User: The target is the CRISPR-associated endonuclease Cas6 from Prevotellaceae.

Target sequence: MTQINTLVLCMDTPLKSSELARFRGAVNAVISSHNILFHNHNGQYFRYAYPLIQYKCLAGKAAIVAIGEGVVAMEELFAGTDFSIRLGKRTIALQIESIKAEEVKVSQSIVPIVYQLYDWLPFNEANYEHFLSISRMVERVELLERILTGNILSLFKGLDVFIDFPLHIEIMHYVQKAPVAYKEVKLMRFDVSFMANVPLPNYVGLGRHSSVGAGLLIRKNNNIQY

Starting minibinder: GVEFDLSLPFVEEYFEAKLEKRGIDPGDYTVRSETYDYEYYSENYHYFTFEADGIDYNALLYFVVDNDGNMLEFLFRLRDANDDDSN

A model of the two together, with the target as the first chain:
Amino acid sequence: MTQINTLVLCMDTPLKSSELARFRGAVNAVISSHNILFHNHNGQYFRYAYPLIQYKCLAGKAAIVAIGEGVVAMEELFAGTDFSIRLGKRTIALQIESIKAEEVKVSQSIVPIVYQLYDWLPFNEANYEHFLSISRMVERVELLERILTGNILSLFKGLDVFIDFPLHIEIMHYVQKAPVAYKEVKLMRFDVSFMANVPLPNYVGLGRHSSVGAGLLIRKNNNIQY
Amino acid sequence: GVEFDLSLPFVEEYFEAKLEKRGIDPGDYTVRSETYDYEYYSENYHYFTFEADGIDYNALLYFVVDNDGNMLEFLFRLRDANDDDSN
């Protein structure tokens, strides 16, 4: 039975979602170059890597999420002390407000588990054009479900998690939001409610730009209103 | 882009495919549809009622479509009509 460990460090620092890429850069600038695990998992210089260190805005405040091997790197970093970063022209002392650890056993669930996925960026150029070409409701929703399934499989691959059962993913609700720009490319953005036959950890990212806040996954209670 | 087809046959196709995926045979169901047009978008409601395996079900299929044919919102919700805790 394979398991996923996560560690969420919530800071007392107010932060807007638009500042997350800058926050990641600021944290990387103060982290010792000798913390190889931390730097290797932050979403730079990886061919196939799902990012095991991710940056979030949670309740309007900065947070760092470590997943799998990223947990070890994060624990080593914060075993020392709090630290200061430069965010724009300001120097900010990072203070940890709370720490949350989670362990999720990856196995087939007979009872569907409901998730919310916020600010999901599902599309590359090819599947964006495919999505826009679909006029049938069932095919359009099924494409989104296939992309989401692939995003979950990418999470498992990045963690060396093996499953021996088929994933079943069903979207019950989506809302298309205003697009978001990354390096002058506008990307379609969705909030999604879906059911899955597998437990997944809270606060991990799915889809494009998940290392800087896109695709935030939250597990919901078993009392489902979808 | 391609204009999204919201006609009743395609709405029913989605409903039937969705129920098949969940292993539910809706049988002879009824549907009541309401469309509300606003300046920049429309709301589309499709209320399904049916019985399967002794359970009375209500389902809602809801869409928001803008004037350019983009589906801005999609919702499918299935409820046991006798189960107040399904909310």

All structures and binding outcomes here are computed predictions, not laboratory measurements.

Is the binder's Phe76Leu mutant predicted to strengthen or weaken binding?

Reply: It is predicted to weaken it. Binder position 76, in strand 4, forms a backbone hydrogen bond with target Met172 with either side chain. Elsewhere, binder Lys18 loses its salt bridge to target Glu170 and its hydrogen bond to the backbone of target Ile171. The aromatic ring may support that arrangement indirectly. The starting design remains the parent sequence, the best so far and the basis for the next mutant.

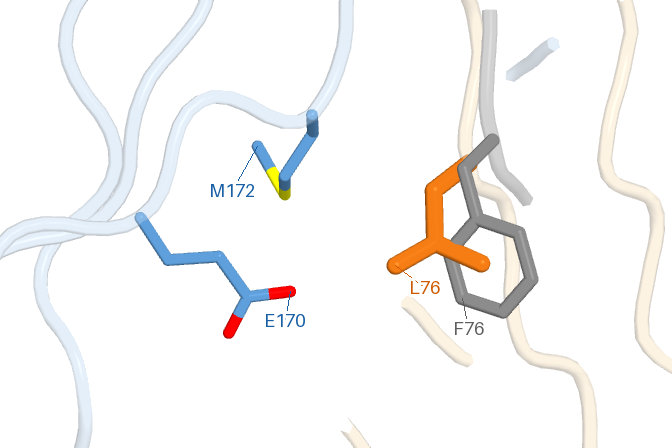
Phe76Leu, with the old side chain in gray, the new one in orange and target Glu170 and Met172 in blue. Each close-up shows one of several predicted models, with close polar atoms joined by dashes; the text follows the consensus of the predictions, so the two can differ.

User: What does Arg22Met do to binding?

Reply: It weakens predicted binding. Binder Arg22, in helix 1, rests against target Glu170 and forms a salt bridge with it. Uncharged methionine contacts target Tyr226 instead, which apparently cannot make up for the lost charge pair. Binder Lys21 also loses its hydrogen bond to the backbone of target Ile169, and binder Arg77 its contact with target Tyr226. Arg22 stays.

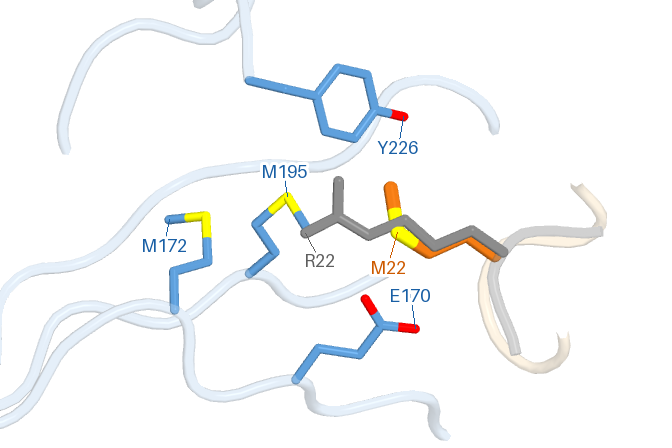
Arg22Met with target Glu170, Met172, Met195 and Tyr226.

User: Would Lys18Glu strengthen how the binder grips the target?

Reply: No, the modelled grip weakens. From helix 1, binder Lys18 pairs with target Glu170 and donates a hydrogen bond to the backbone of target Ile171. Glutamate gives up both and puts a negative charge beside that acidic residue, so repulsion probably adds to the cost. The parent sequence keeps its lysine.

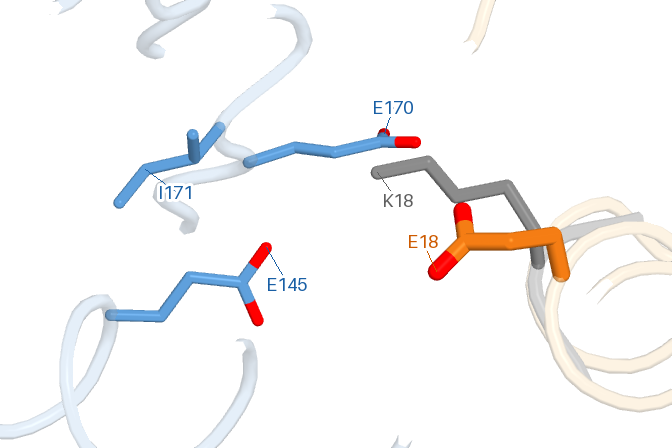
Lys18Glu with target Glu145, Glu170 and Ile171.

User: Does the Asn87Gln replacement tend to improve or spoil binding?

Reply: It seems to do neither in the predictions. Neither amide makes lasting contact with the target from the binder's C-terminal loop. Binder Lys21 and Arg77 lose the same contacts as in Arg22Met, which suggests those losses alone do not explain that mutant's decline. Asn87 stays.

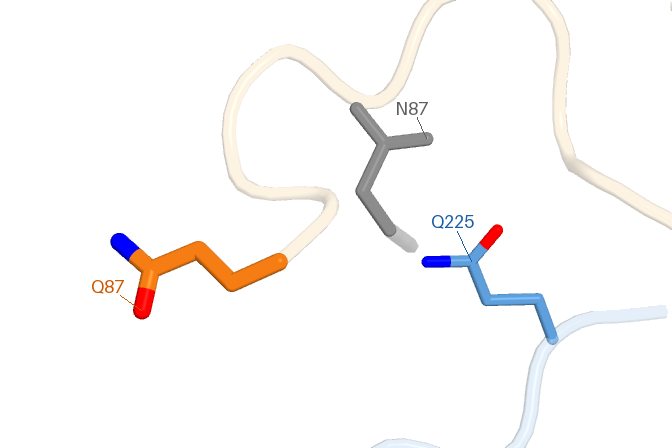
Asn87Gln with target Gln225.

User: Up, down or flat: how does Glu3Thr affect binding?

Reply: Flat, by prediction. Binder Glu3, in the N-terminal loop, only grazes target Ser135, and threonine does the same. The negative charge appears to contribute little here, and the parent sequence is unchanged.

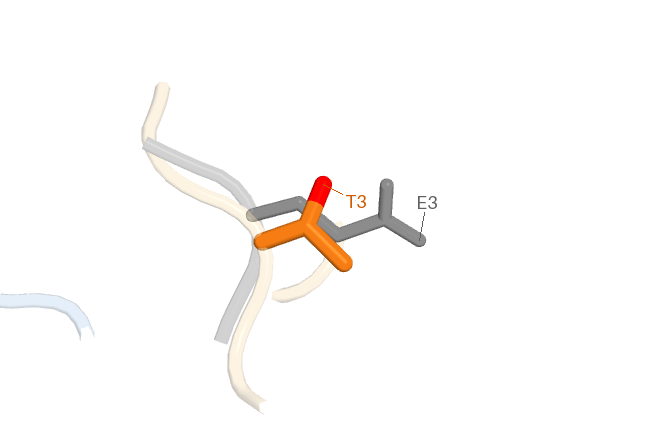
Glu3Thr, with no target residue near enough to draw.

User: Does Val2Met make the binder bind better?

Reply: No, predicted binding stays about the same. Binder Val2 lies against Ser133 and Ser135 in a target loop, whereas methionine finds no stable partner. Binder Phe4 also loses contact with target Met137. This packing seems dispensable, but the replacement brings no gain and is not kept.

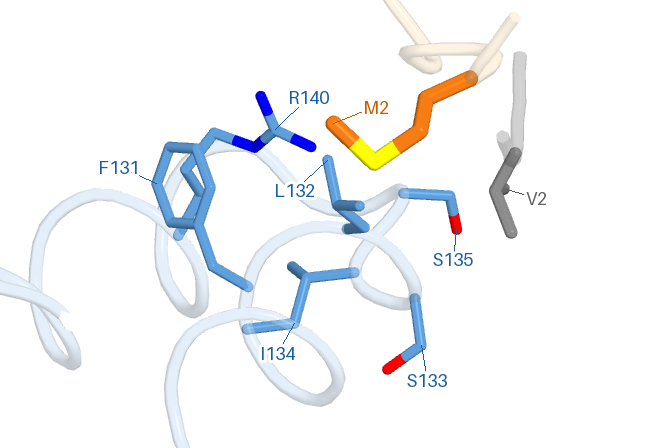
Val2Met with target residues Phe131 through Ser135 and Arg140.

User: Is Leu61Asn expected to strengthen or weaken binding?

Reply: Neither; predicted binding is about level. Binder Leu61, in strand 3, only brushes target Met137, as does the polar asparagine. So marginal a contact may explain why losing the hydrophobic side chain matters little. The parent sequence retains leucine.

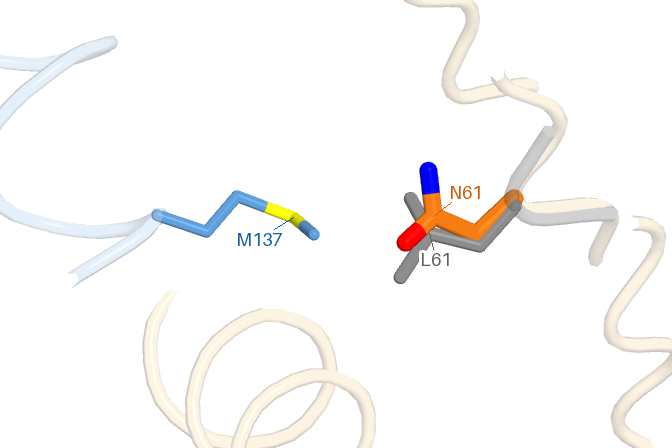
Leu61Asn with target Met137.

User: What does Phe10Ser do to binding?

Reply: It greatly strengthens predicted binding. Binder Phe10, in helix 1, presses against target Arg136, while the much smaller serine leaves that contact and just skims target Met137. The bulky ring may have kept the helix from settling well against this target loop, but the contacts alone do not explain so large a gain. This mutant becomes the parent sequence.

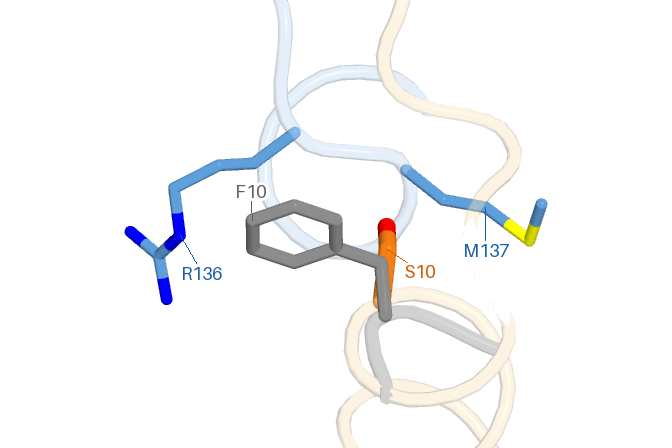
Phe10Ser with target Arg136 and Met137.

User: Would Ser86Asp tighten the binder's grip?

Reply: No, computed binding stays roughly where it was. Binder position 86 lies in the C-terminal loop, where neither serine nor aspartate engages the target consistently, so the added charge has no evident partner. Ser86 is retained.

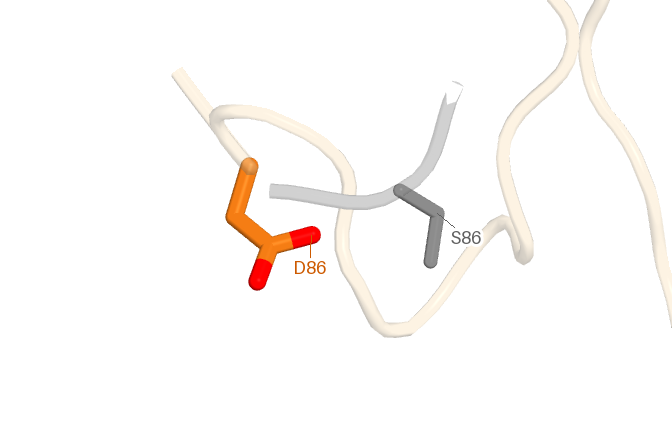
Ser86Asp, with the old binder laid onto the new pose and no target residue close enough to show.

User: Does Leu61Met tend to improve or spoil binding?

Reply: It is predicted to do neither. In the current parent sequence, binder Leu61 sits against target Met137, and the more flexible methionine touches it only lightly. Together with Leu61Asn, this suggests a tolerant position. The replacement is not carried forward.

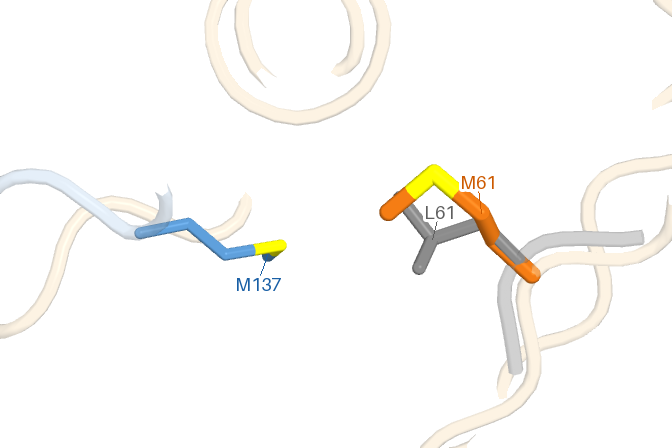
Leu61Met with target Met137.

User: Up, down or flat for Leu75Tyr?

Reply: The prediction is flat. Binder Leu75, in strand 4, leans on target His173, and tyrosine keeps that contact without finding a new partner for its ring or hydroxyl. Binder Lys18 stops packing against target Glu170, at no apparent cost. Either side chain seems adequate, and leucine stays.

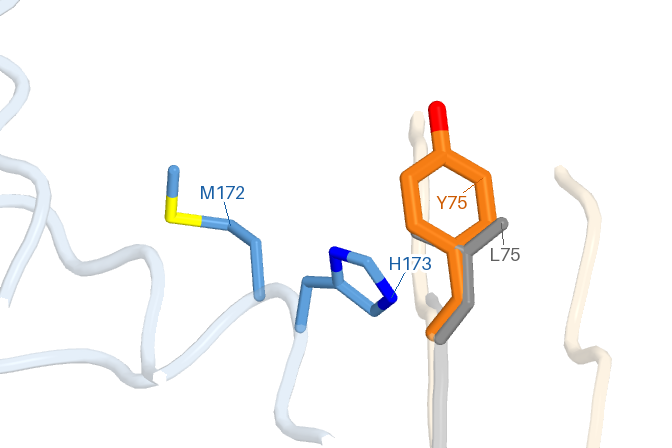
Leu75Tyr with target Met172 and His173.

User: Does Phe4Leu make it bind better?

Reply: Yes, predicted binding goes up. Binder Phe4, in the N-terminal loop, contacts target Ser135, Met137 and Arg140, and leucine keeps the serine and arginine contacts. Binder Val2 gains a backbone hydrogen bond with target Leu132, although binder Tyr14 and Leu61 lose their packing against target Met137. The smaller side chain may let the binder's loop lie more favorably along the target. Leu4 joins Ser10 in the parent sequence.

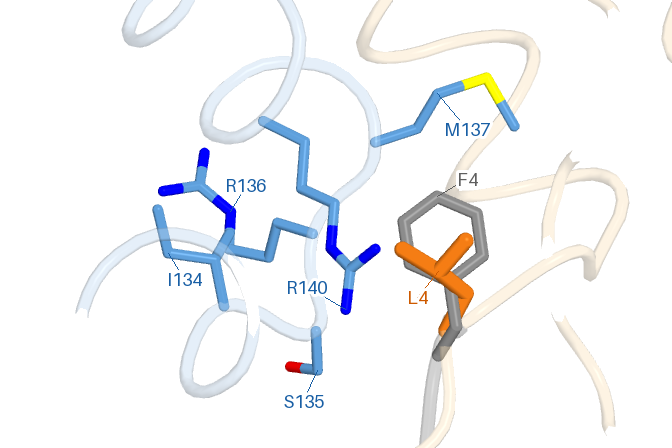
Phe4Leu with target Ile134, Ser135, Arg136, Met137 and Arg140.

User: Is Glu3Lys predicted to strengthen or weaken binding?

Reply: Neither; predicted binding hardly moves. Lysine, like glutamate, makes only glancing contact with target Ser135. The backbone of binder Val2 gains a hydrogen bond to target Arg140, and binder Tyr14 regains target Met137, without evident benefit. Since both removing and reversing the charge are tolerated, it probably matters little here. Glu3 stays.

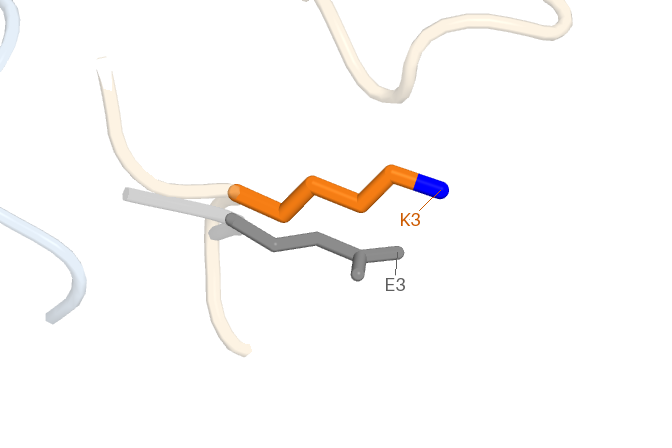
Glu3Lys, with no target residue within drawing range.

User: What does Leu4His do to binding?

Reply: Nothing notable; modelled binding holds steady. Histidine keeps leucine's packing against target Arg140 and adds a hydrogen bond to it, but gives up target Ser135. Binder Tyr14 again picks up target Met137. These gains and the loss may roughly cancel, and the parent sequence keeps Leu4.

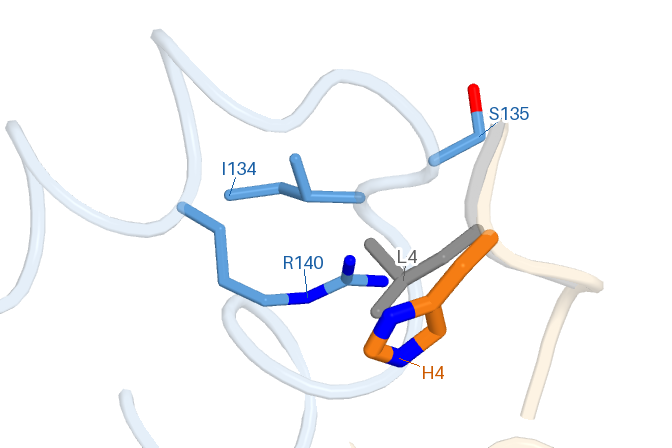
Leu4His with target Ile134, Ser135 and Arg140.

User: Would Gly1Phe strengthen the grip?

Reply: No, the predicted grip is much the same. Binder Gly1 scarcely reaches target Leu132, whereas phenylalanine lies against both that residue and target Glu129. Extra packing at a chain end may be worth little because termini tend to be mobile. Glycine is retained.

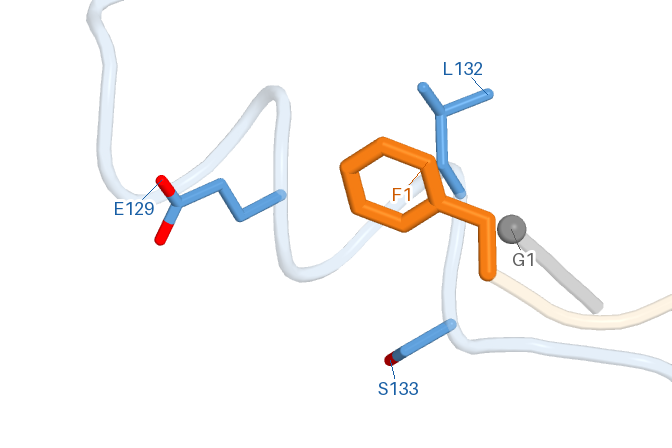
Gly1Phe with target Glu129, Leu132 and Ser133.

User: Does Asp5Thr tend to improve or spoil binding?

Reply: It is predicted to spoil it. Both residues form a backbone hydrogen bond with target Ser135, and binder Val2 even gains one to target Arg140, so the contacts do not account for the decline. Aspartate's charge may help near this arginine-bearing stretch of the target, or branched threonine may suit the binder's loop less well. Asp5 stays.

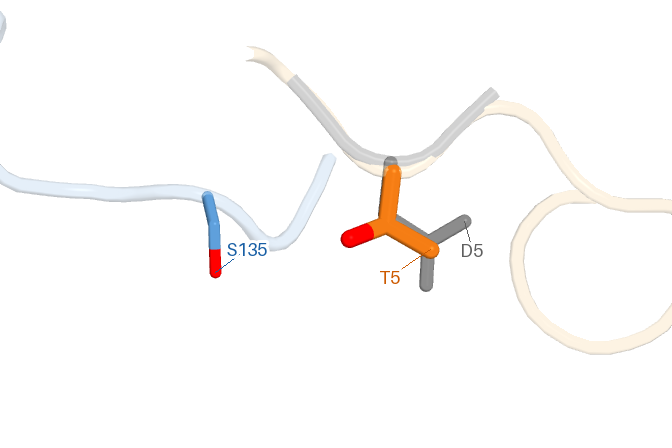
Asp5Thr with target Ser135.

User: Which design ranks best overall?

Reply: The one carrying Phe10Ser and Phe4Leu. It is predicted to bind far better than the starting design, and its interface is modelled with confidence.

Its sequence: GVELDLSLPSVEEYFEAKLEKRGIDPGDYTVRSETYDYEYYSENYHYFTFEADGIDYNALLYFVVDNDGNMLEFLFRLRDANDDDSN

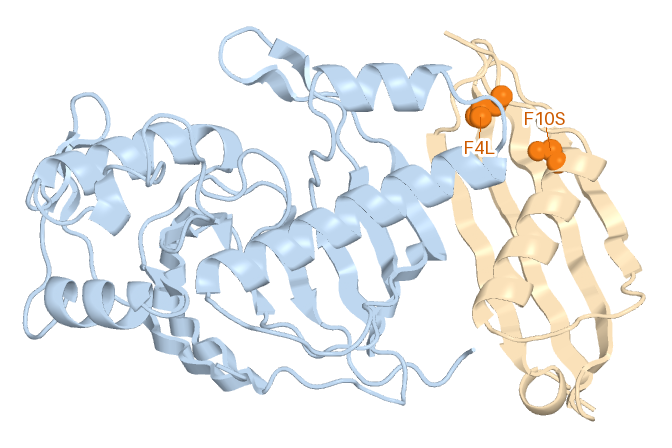
The final complex, with the target in pale blue, the binder in pale orange and the side chains changed by Phe4Leu and Phe10Ser as orange spheres.

User: What does this target want from a binder?

Reply: The predictions favor positive side chains on helix 1 facing the target's acidic residues. Binder Lys18 and Arg22 pair with target Glu170, and binder Lys18 and Lys21 with target Glu145. Avoid reversing the charge at 18 or removing it at 22.

The best model also pairs strand with strand: binder Leu72, Phe74 and Phe76 form backbone hydrogen bonds with target Gln176, Tyr174 and Met172, respectively. Phenylalanine is favored over leucine at binder position 76, while 75 accepts leucine or tyrosine. Binder Tyr14, Phe63 and Phe74 cover the hydrophobic patch of target Met137, Val138 and Val141, and binder Glu13 pairs with target Arg136, though no mutant tests these positions.

Beside the target's Ser135 and Arg136, the predictions favor less bulk: serine at binder position 10 and leucine or histidine at 4, avoiding phenylalanine at both. They also favor aspartate over threonine at 5. The replacements tried at binder positions 1, 2, 3, 61, 86 and 87 offer little predicted benefit, even where they add contacts.